# Fitting an antibody to a charged helical surface

How does an antibody grip a surface where small hydrophobic patches lie among glutamates, lysines and arginines? Covering the patches can strip water from nearby charges, which then need new partners. That is the problem posed by this target, a lysozyme inhibitor LprI N-terminal domain-containing protein from Burkholderiales.

Target sequence: MRQALFLSMLLAVTAASASALDDCRAQKQAEADIALCVETAQLRSTNHLRNLSNTTREAVSEETRSGKRRSRMREYRKLEARHVHERNTLCRKQTDPLERRACIADMNDAHAAELKRFME

Starting antibody Fv: VH: QVQLVQSGAEVKKPGASVKVSCKASGYTFTSSYINWMRQAPGQGLEWMGWIDPGDGSTTYADKFQGRVTFTLDTSISTAYMELSRLRSDDTAVYYCARSGRIIRYFKYWGQGTLVTVSS VL: DVVMTQSPLSLPVTLGQPASISCRSSQSLVNNNGINLLHWYLQKPGQSPQLLIYLVDSRASGVPDRFSGSGSGTDFTLKISRVEAEDVGVYYCMQNVNNSSTFGQGTKLEIK

The predicted pose of the binder on its target:
């Protein structure tokens, strides 16, 4: 299950969705401008994910049945913990700072999509 | 797979009431809101309100406050919408749809129930 | 009540050309956590509405990538990069701020 999710996430980033680095290289010419674009993407993805995570936690907290609320909150916390662990593990392996920042942006965006599906 | 199945078409006289059912399957009924919308012929969508099957709480759009009542039978995963004191301009297709509590978009819709109000 | 205003209300488009639909709200659709609560639906002829885009820019499952959404606050846009025959129908934006929901008037897209 963890390995299958990991592979699915990697495939989604590489096959189905635009990457922050590819988008920034398509829009910018100079390496300094590409680097700023990627850093901006990382910051934007981090703020968006934080806001979405807060909204998700609020929505889960509104469940009035305490057993269901606790079960949903545990599931939510597992999704958050897995994301943080996988992002740190995968992105730390990128030796190029530009690729590392893009990795973080892409992992954050993929997790935001995961949270939206969790709320479905 | 999530599915919402509504009761069949109704023909009513002005002044009567109508009760439309919406039977849910494929998910935990108490985990999500049931929303009600309607659409008069040739017109746009109009939200009527929601009910929370978890605790029975409701919100009604101002236009329908006092005429519409949402109820539940959780033992058969079914929501009901009752509209009273019907007028000819209540002729519409009525829809139920599932949504979350905080982020309320409608991914799953019933097939619609035509209610015709004529003298 | 939050009023949702769509433009245009009628949108004839040549097959294969882009289309753009505007949705404007009378109030900000941003919740307490900075998330815009704006969604798009397509109602094809004779069918129930179907979710197209949720939370401004997230495509629902099965929706082609030629559909995209953007915007924030009070101004939102749905774009179709290349209109296909199956895209015919009425497009609705919808907000869900303050425990209520409000649809726009609808935009009828048709092939000319």
């Amino acid at each position: 299950m963890r390995q299958a999710l990991f592979l699915s996430m990697l495939l989604a980033v590489t096959a189905a969705s635009a990457s922050a680095l590819d988008d920034c290289r398509a829009q910018k010419q100079a390496e300094a401008d590409i680097a700023l674009c990627v850093e901006t993407a990382q910051l934007r993805s981090t703020n968006h994910l934080r806001n979405l995570s807060n909204t998700t936690r609020e929505a889960v907290s509104e469940e009035t049945r305490s057993g269901k609320r606790r079960s949903r909150m545990r599931e939510y916390r597992k999704l958050e913990a897995r994301h943080v662990h996988e992002r740190n593990t995968l992105c730390r392996k990128q030796t190029d700072p530009l690729e590392r920042r893009a990795c973080i942006a892409d992992m954050n965006d993929a997790h935001a999509a995961e949270l939206k599906r969790f709320m479905e | 797979q999530v599915q919402l199945v509504q009761s069949g078409a109704e023909v009513k006289k002005p002044g009567a009431s109508v009760k439309v059912s919406c039977k849910a399957s494929g998910y935990t009924f108490t985990s999500s809101y049931i929303n009600w919308m309607r659409q008069a012929p040739g017109q746009g969508l109009e939200w009527m309100g929601w009910i929370d099957p978890g605790d029975g709480s409701t919100t009604y759009a101002d236009k329908f406050q006092g005429r519409v009542t949402f109820t539940l039978d959780t033992s058969i995963s079914t929501a009901y919408m009752e509209l009273s004191r019907l007028r000819s301009d209540d002729t519409a297709v009525y829809y139920c749809a599932r949504s979350g509590r905080i982020i309320r978009y409608f991914k799953y819709w019933g097939q619609g129930t035509l209610v015709t109000v004529s003298s | 009540d939050v009023v949702m205003t769509q433009s245009p209300l009628s949108l004839p488009v040549t097959l294969g050309q882009p289309a753009s639909i505007s949705c404007r709200s009378s109030q900000s659709l941003v919740n307490n956590n900075g998330i815009n609560l704006l969604h798009w639906y397509l109602q094809k002829p004779g069918q129930s509405p179907q979710l197209l885009i949720y939370l401004v820019d997230s495509r629902a499952s099965g929706v082609p990538d030629r559909f995209s959404g953007s915007g924030s606050g009070t101004d939102f846009t749905l774009k179709i990069s290349r209109v296909e025959a199956e895209d015919v129908g009425v497009y609705y934006c919808m907000q869900n701020v303050n425990n209520s929901s409000t649809f726009g008037q609808g935009t009828k897209l048709e092939i000319k």

All structures and binding effects here are computed by a model, not measured. Antibody residues carry HC for heavy chain or LC for light chain, and unprefixed residues belong to the target. Numbering is sequential along each chain.

## CDR-H3 and the target's C-terminal end

What happens with HC G100->R + LC Y54->F? The CDR-H3 glycine has no steady target contact, while the framework tyrosine rests against K116. This variant ranks far higher than the start, and both replacements are kept.

HC R100 lies against A59 and M119 and hydrogen-bonds to the M119 backbone, while LC F54 touches K116 and E120. CDR-H1 also gains hydrogen bonds to E63 and T64. The broader interface probably helps, though neither replacement can be credited alone.

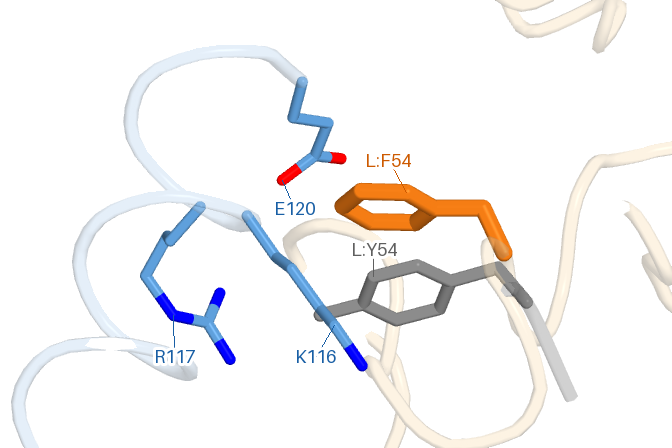
LC Y54->F beside K116, R117 and E120, with the old side chain gray, the new one orange and target residues blue. Only one of the repeated predictions is pictured each time, with dashes for its possible hydrogen bonds; the description keeps to bonds found in a majority of the models.

Does HC I102->V matter? The isoleucine sits against T55, E58, A59 and E62, and its backbone hydrogen-bonds to E62. Valine is expected to enhance affinity and joins the best design so far. It keeps the same contacts, so they do not explain the gain.

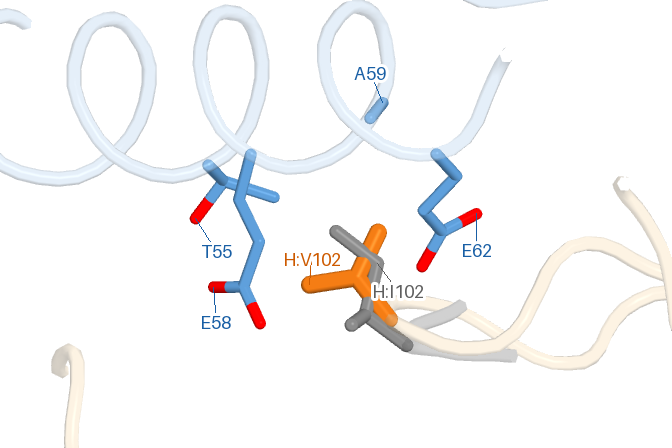
HC I102->V among T55, E58, A59 and E62.

What about two tyrosines, HC R100->Y + LC L55->Y? The arginine engages A59 and M119, and the CDR-L2 leucine meets K116 through packing and a backbone hydrogen bond. The pair ranks far lower and is dropped. No reliable complex is predicted. Rigid rings may fit poorly here, but either replacement could be responsible.

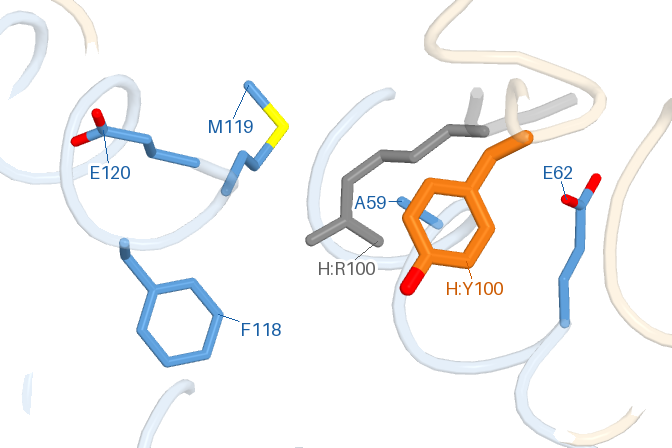
HC R100->Y near A59, E62, F118, M119 and E120.

## The margins of CDR-H1 and CDR-L3

Can HC S32->Y make a difference when the serine has no steady hold on the target? The variant ranks higher and is carried forward. Tyrosine makes no lasting contact either, but neighboring HC S31 now rests against E63, suggesting an indirect effect on the loop's shape.

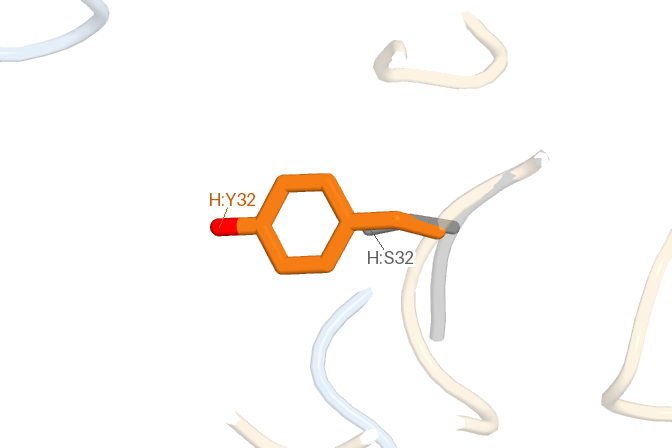
HC S32->Y, with no target residue close enough to draw.

And LC S100->L, at a CDR-L3 serine that also lacks a stable target contact? Expected affinity is about unchanged, so serine stays. Leucine finds no partner either, which probably leaves its hydrophobic surface little to contribute.

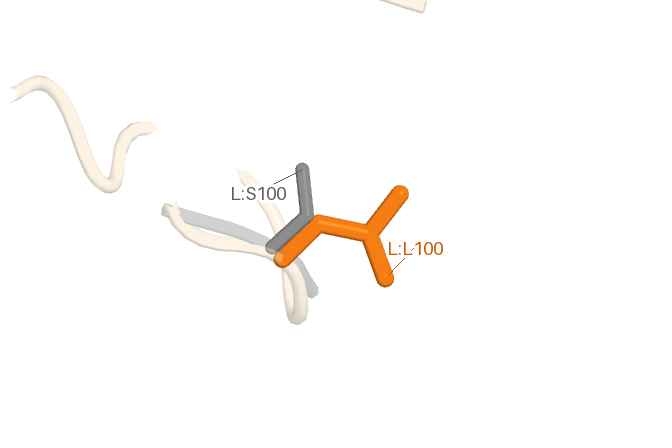
LC S100->L, with no target residue in range.

## CDR-H3 and CDR-L1 along the helix

What does reversing a charge with HC R101->D do? The arginine leans on E62 and hydrogen-bonds to it through its own backbone. The replacement is expected to reduce affinity sharply and is discarded. The antibody adopts a different pose, with HC D101 forming a salt bridge to R72. Repulsion from E62 may drive the shift, and a new salt bridge need not mean a better interface.

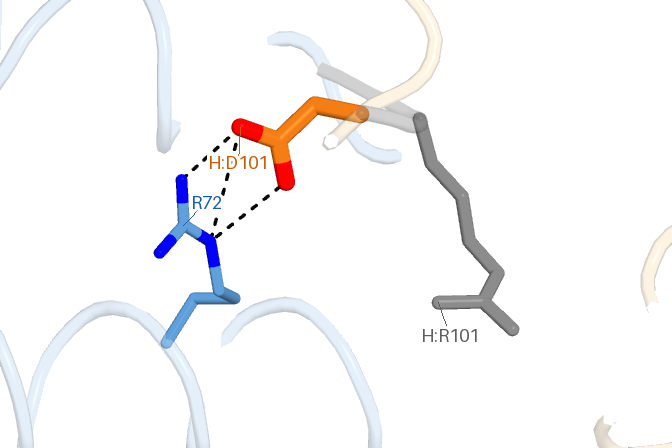
HC R101->D near R72, with the old binder laid onto the new pose.

How does LC N32->S fare, given that this CDR-L1 asparagine has no regular target partner? It ranks about level with the best design so far and is not adopted. Serine is equally unengaged, consistent with a position that contributes little directly.

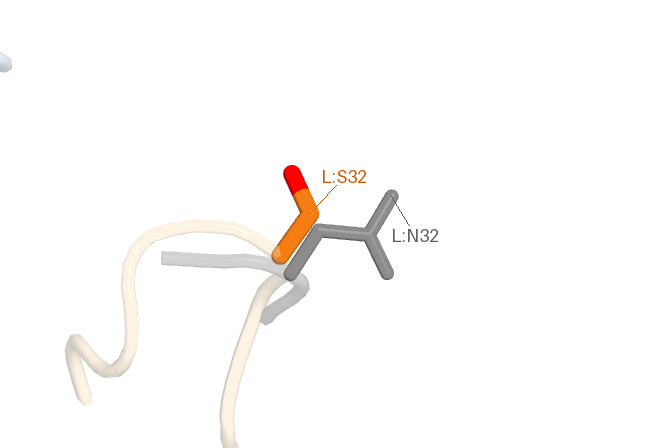
LC N32->S, with no target residue near enough to show.

## CDR-H1 and the CDR-L2 region

What comes of HC S31->R? The serine touches E63 and hydrogen-bonds to E63 and T64, including the T64 backbone. Arginine ranks far lower, so serine remains. The variant cannot be placed confidently on the target. Although a positive charge might seem to suit E63, a long side chain probably cannot reproduce serine's close-range hydrogen bonds.

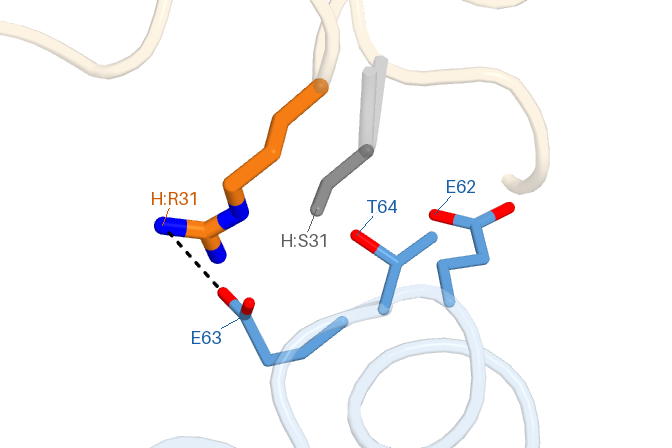
HC S31->R beside E62, E63 and T64.

How about HC T28->K + LC F54->Y, which restores the original light-chain tyrosine? The threonine hydrogen-bonds to E63 and K68 and lies against E63 and R65, while the phenylalanine covers K116 and E120. The pair is expected to reduce affinity greatly and is set aside.

No trustworthy pose emerges. Lysine may lose threonine's hydrogen bonds and be repelled by R65 and K68, but its effect cannot be separated from that of the returning tyrosine.

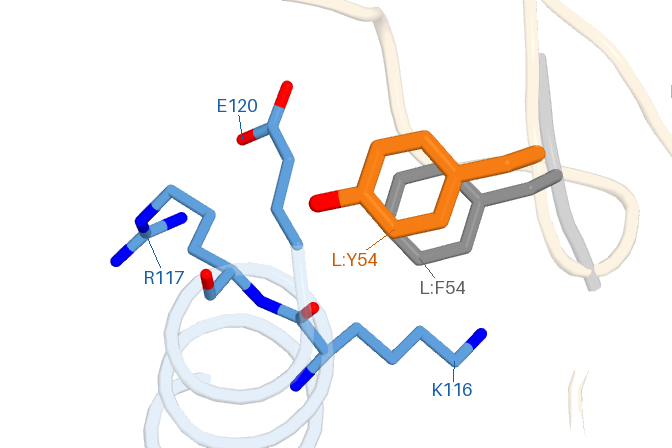
LC F54->Y beside K116, R117 and E120.

What if LC S58->G removes a side chain that rests on K116? This variant ranks higher and becomes the best design so far. Glycine only grazes K116, so added contact is not the explanation. Its backbone freedom may let CDR-L2 settle more comfortably.

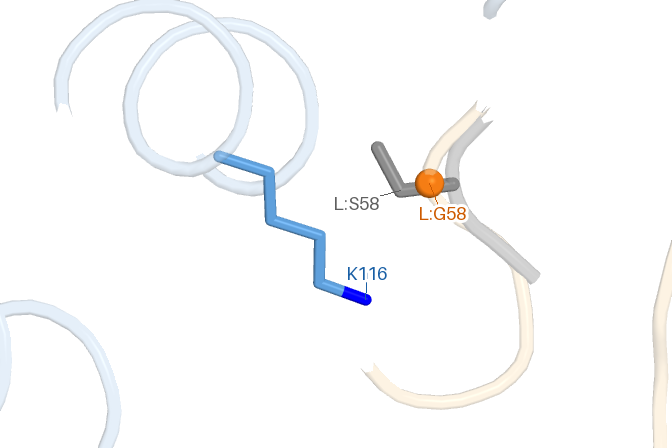
LC S58->G next to K116.

Where does HC Y27->R + LC R59->K land? The tyrosine only brushes K68, and the light-chain arginine scarcely reaches E120. It ranks far lower, and neither replacement is kept.

LC K59 remains marginal, but HC R27 puts a positive charge near R65. The hydrogen bond from HC T28 to E63 disappears, as does packing of HC S31 against E63 and HC V102 against T55, although LC N33 gains a hydrogen bond to E58. Charge repulsion is a plausible cause, but is not tested alone.

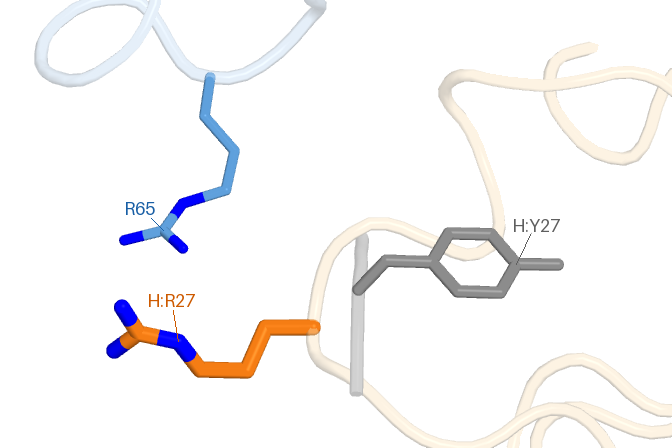
HC Y27->R near R65, with the old binder superimposed on the new pose.

## The CDR-H3 arginines and the light-chain rim

What follows from HC R100->I? The arginine contacts A59 and M119 and bonds to the M119 backbone, but now also sits near positively charged R72. Isoleucine is expected to reduce affinity substantially, so arginine stays. No dependable binding arrangement is predicted. Arginine's reach and hydrogen bonding probably outweigh the nearby like charge, a reading that also fits the earlier tyrosine pair.

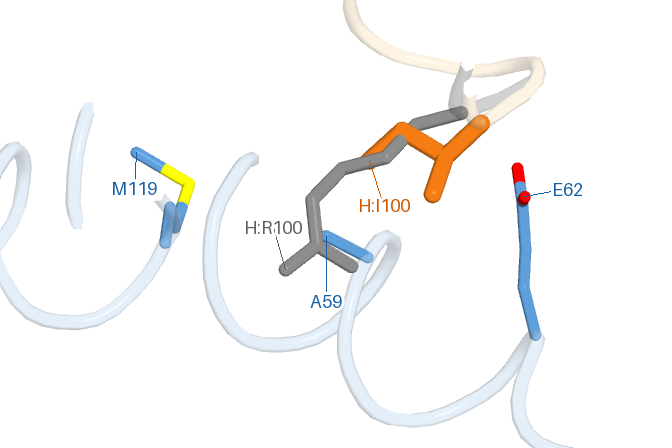
HC R100->I near A59, E62 and M119.

What is the effect of HC R101->Q + LC A60->K? The arginine holds E62 by packing and a backbone hydrogen bond, while the alanine hardly meets E120. This variant ranks far lower and is left behind. Its placement is too uncertain to assign contacts. Losing positive charge near E62 would fit both this result and the aspartate variant, though the bulkier light-chain lysine could also contribute.

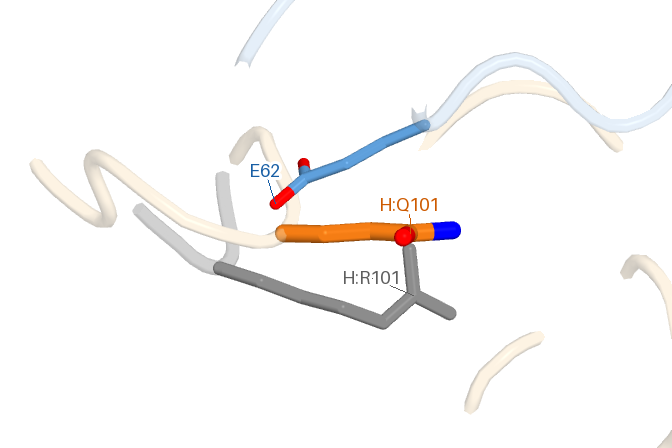
HC R101->Q beside E62.

Does side-chain branching matter in LC I35->L? The CDR-L1 isoleucine nestles against N51 and L52. The ranking is essentially unchanged, and isoleucine is retained. Leucine keeps both contacts and adds T55, suggesting that either hydrophobic shape serves.

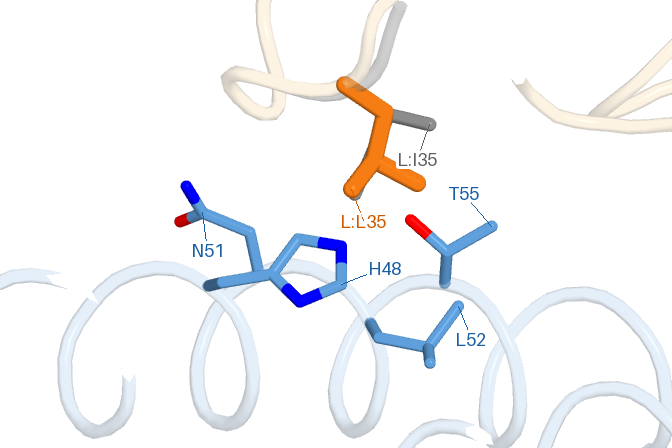
LC I35->L among H48, N51, L52 and T55.

## The whole interface

The best design overall carries HC S32->Y + HC G100->R + HC I102->V + LC Y54->F + LC S58->G. It ranks far higher than the start, and its interface is predicted with confidence.

Final sequences: VH: QVQLVQSGAEVKKPGASVKVSCKASGYTFTSYYINWMRQAPGQGLEWMGWIDPGDGSTTYADKFQGRVTFTLDTSISTAYMELSRLRSDDTAVYYCARSRRVIRYFKYWGQGTLVTVSS VL: DVVMTQSPLSLPVTLGQPASISCRSSQSLVNNNGINLLHWYLQKPGQSPQLLIFLVDGRASGVPDRFSGSGSGTDFTLKISRVEAEDVGVYYCMQNVNNSSTFGQGTKLEIK

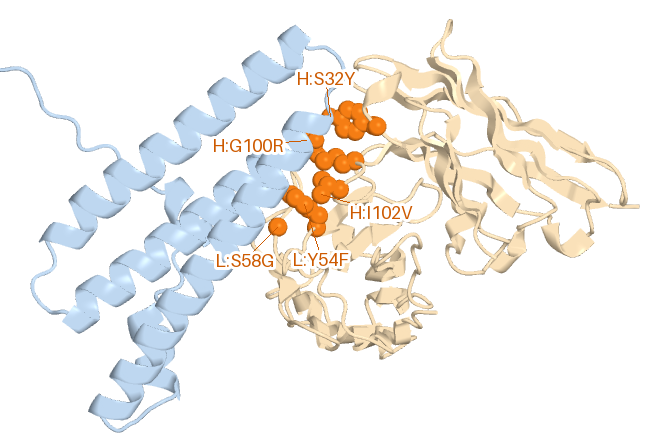
The final complex, with the target pale blue, the binder pale orange and side chains that differ from the start as orange spheres.

The predictions favor a CDR-H3 that combines arginines with compact hydrophobic residues. HC R100 reaches M119, HC R101 meets E62, and HC V102 and HC I103 cover the helix around T55. In CDR-H1, the favored design uses small hydroxyl side chains at HC T28, HC T30 and HC S31 to hydrogen-bond with E63 and T64, perhaps supported indirectly by HC Y32.

At the target's C-terminal end, nonpolar LC F54 and LC L55 lie against K116, while LC D57 and HC K107 form salt bridges with K116 and E120, respectively. Nearby, LC G58 is preferred to serine. The predictions argue against replacing either of those CDR-H3 arginines or putting long, positive side chains on CDR-H1's contact face, although some of that evidence comes from paired replacements.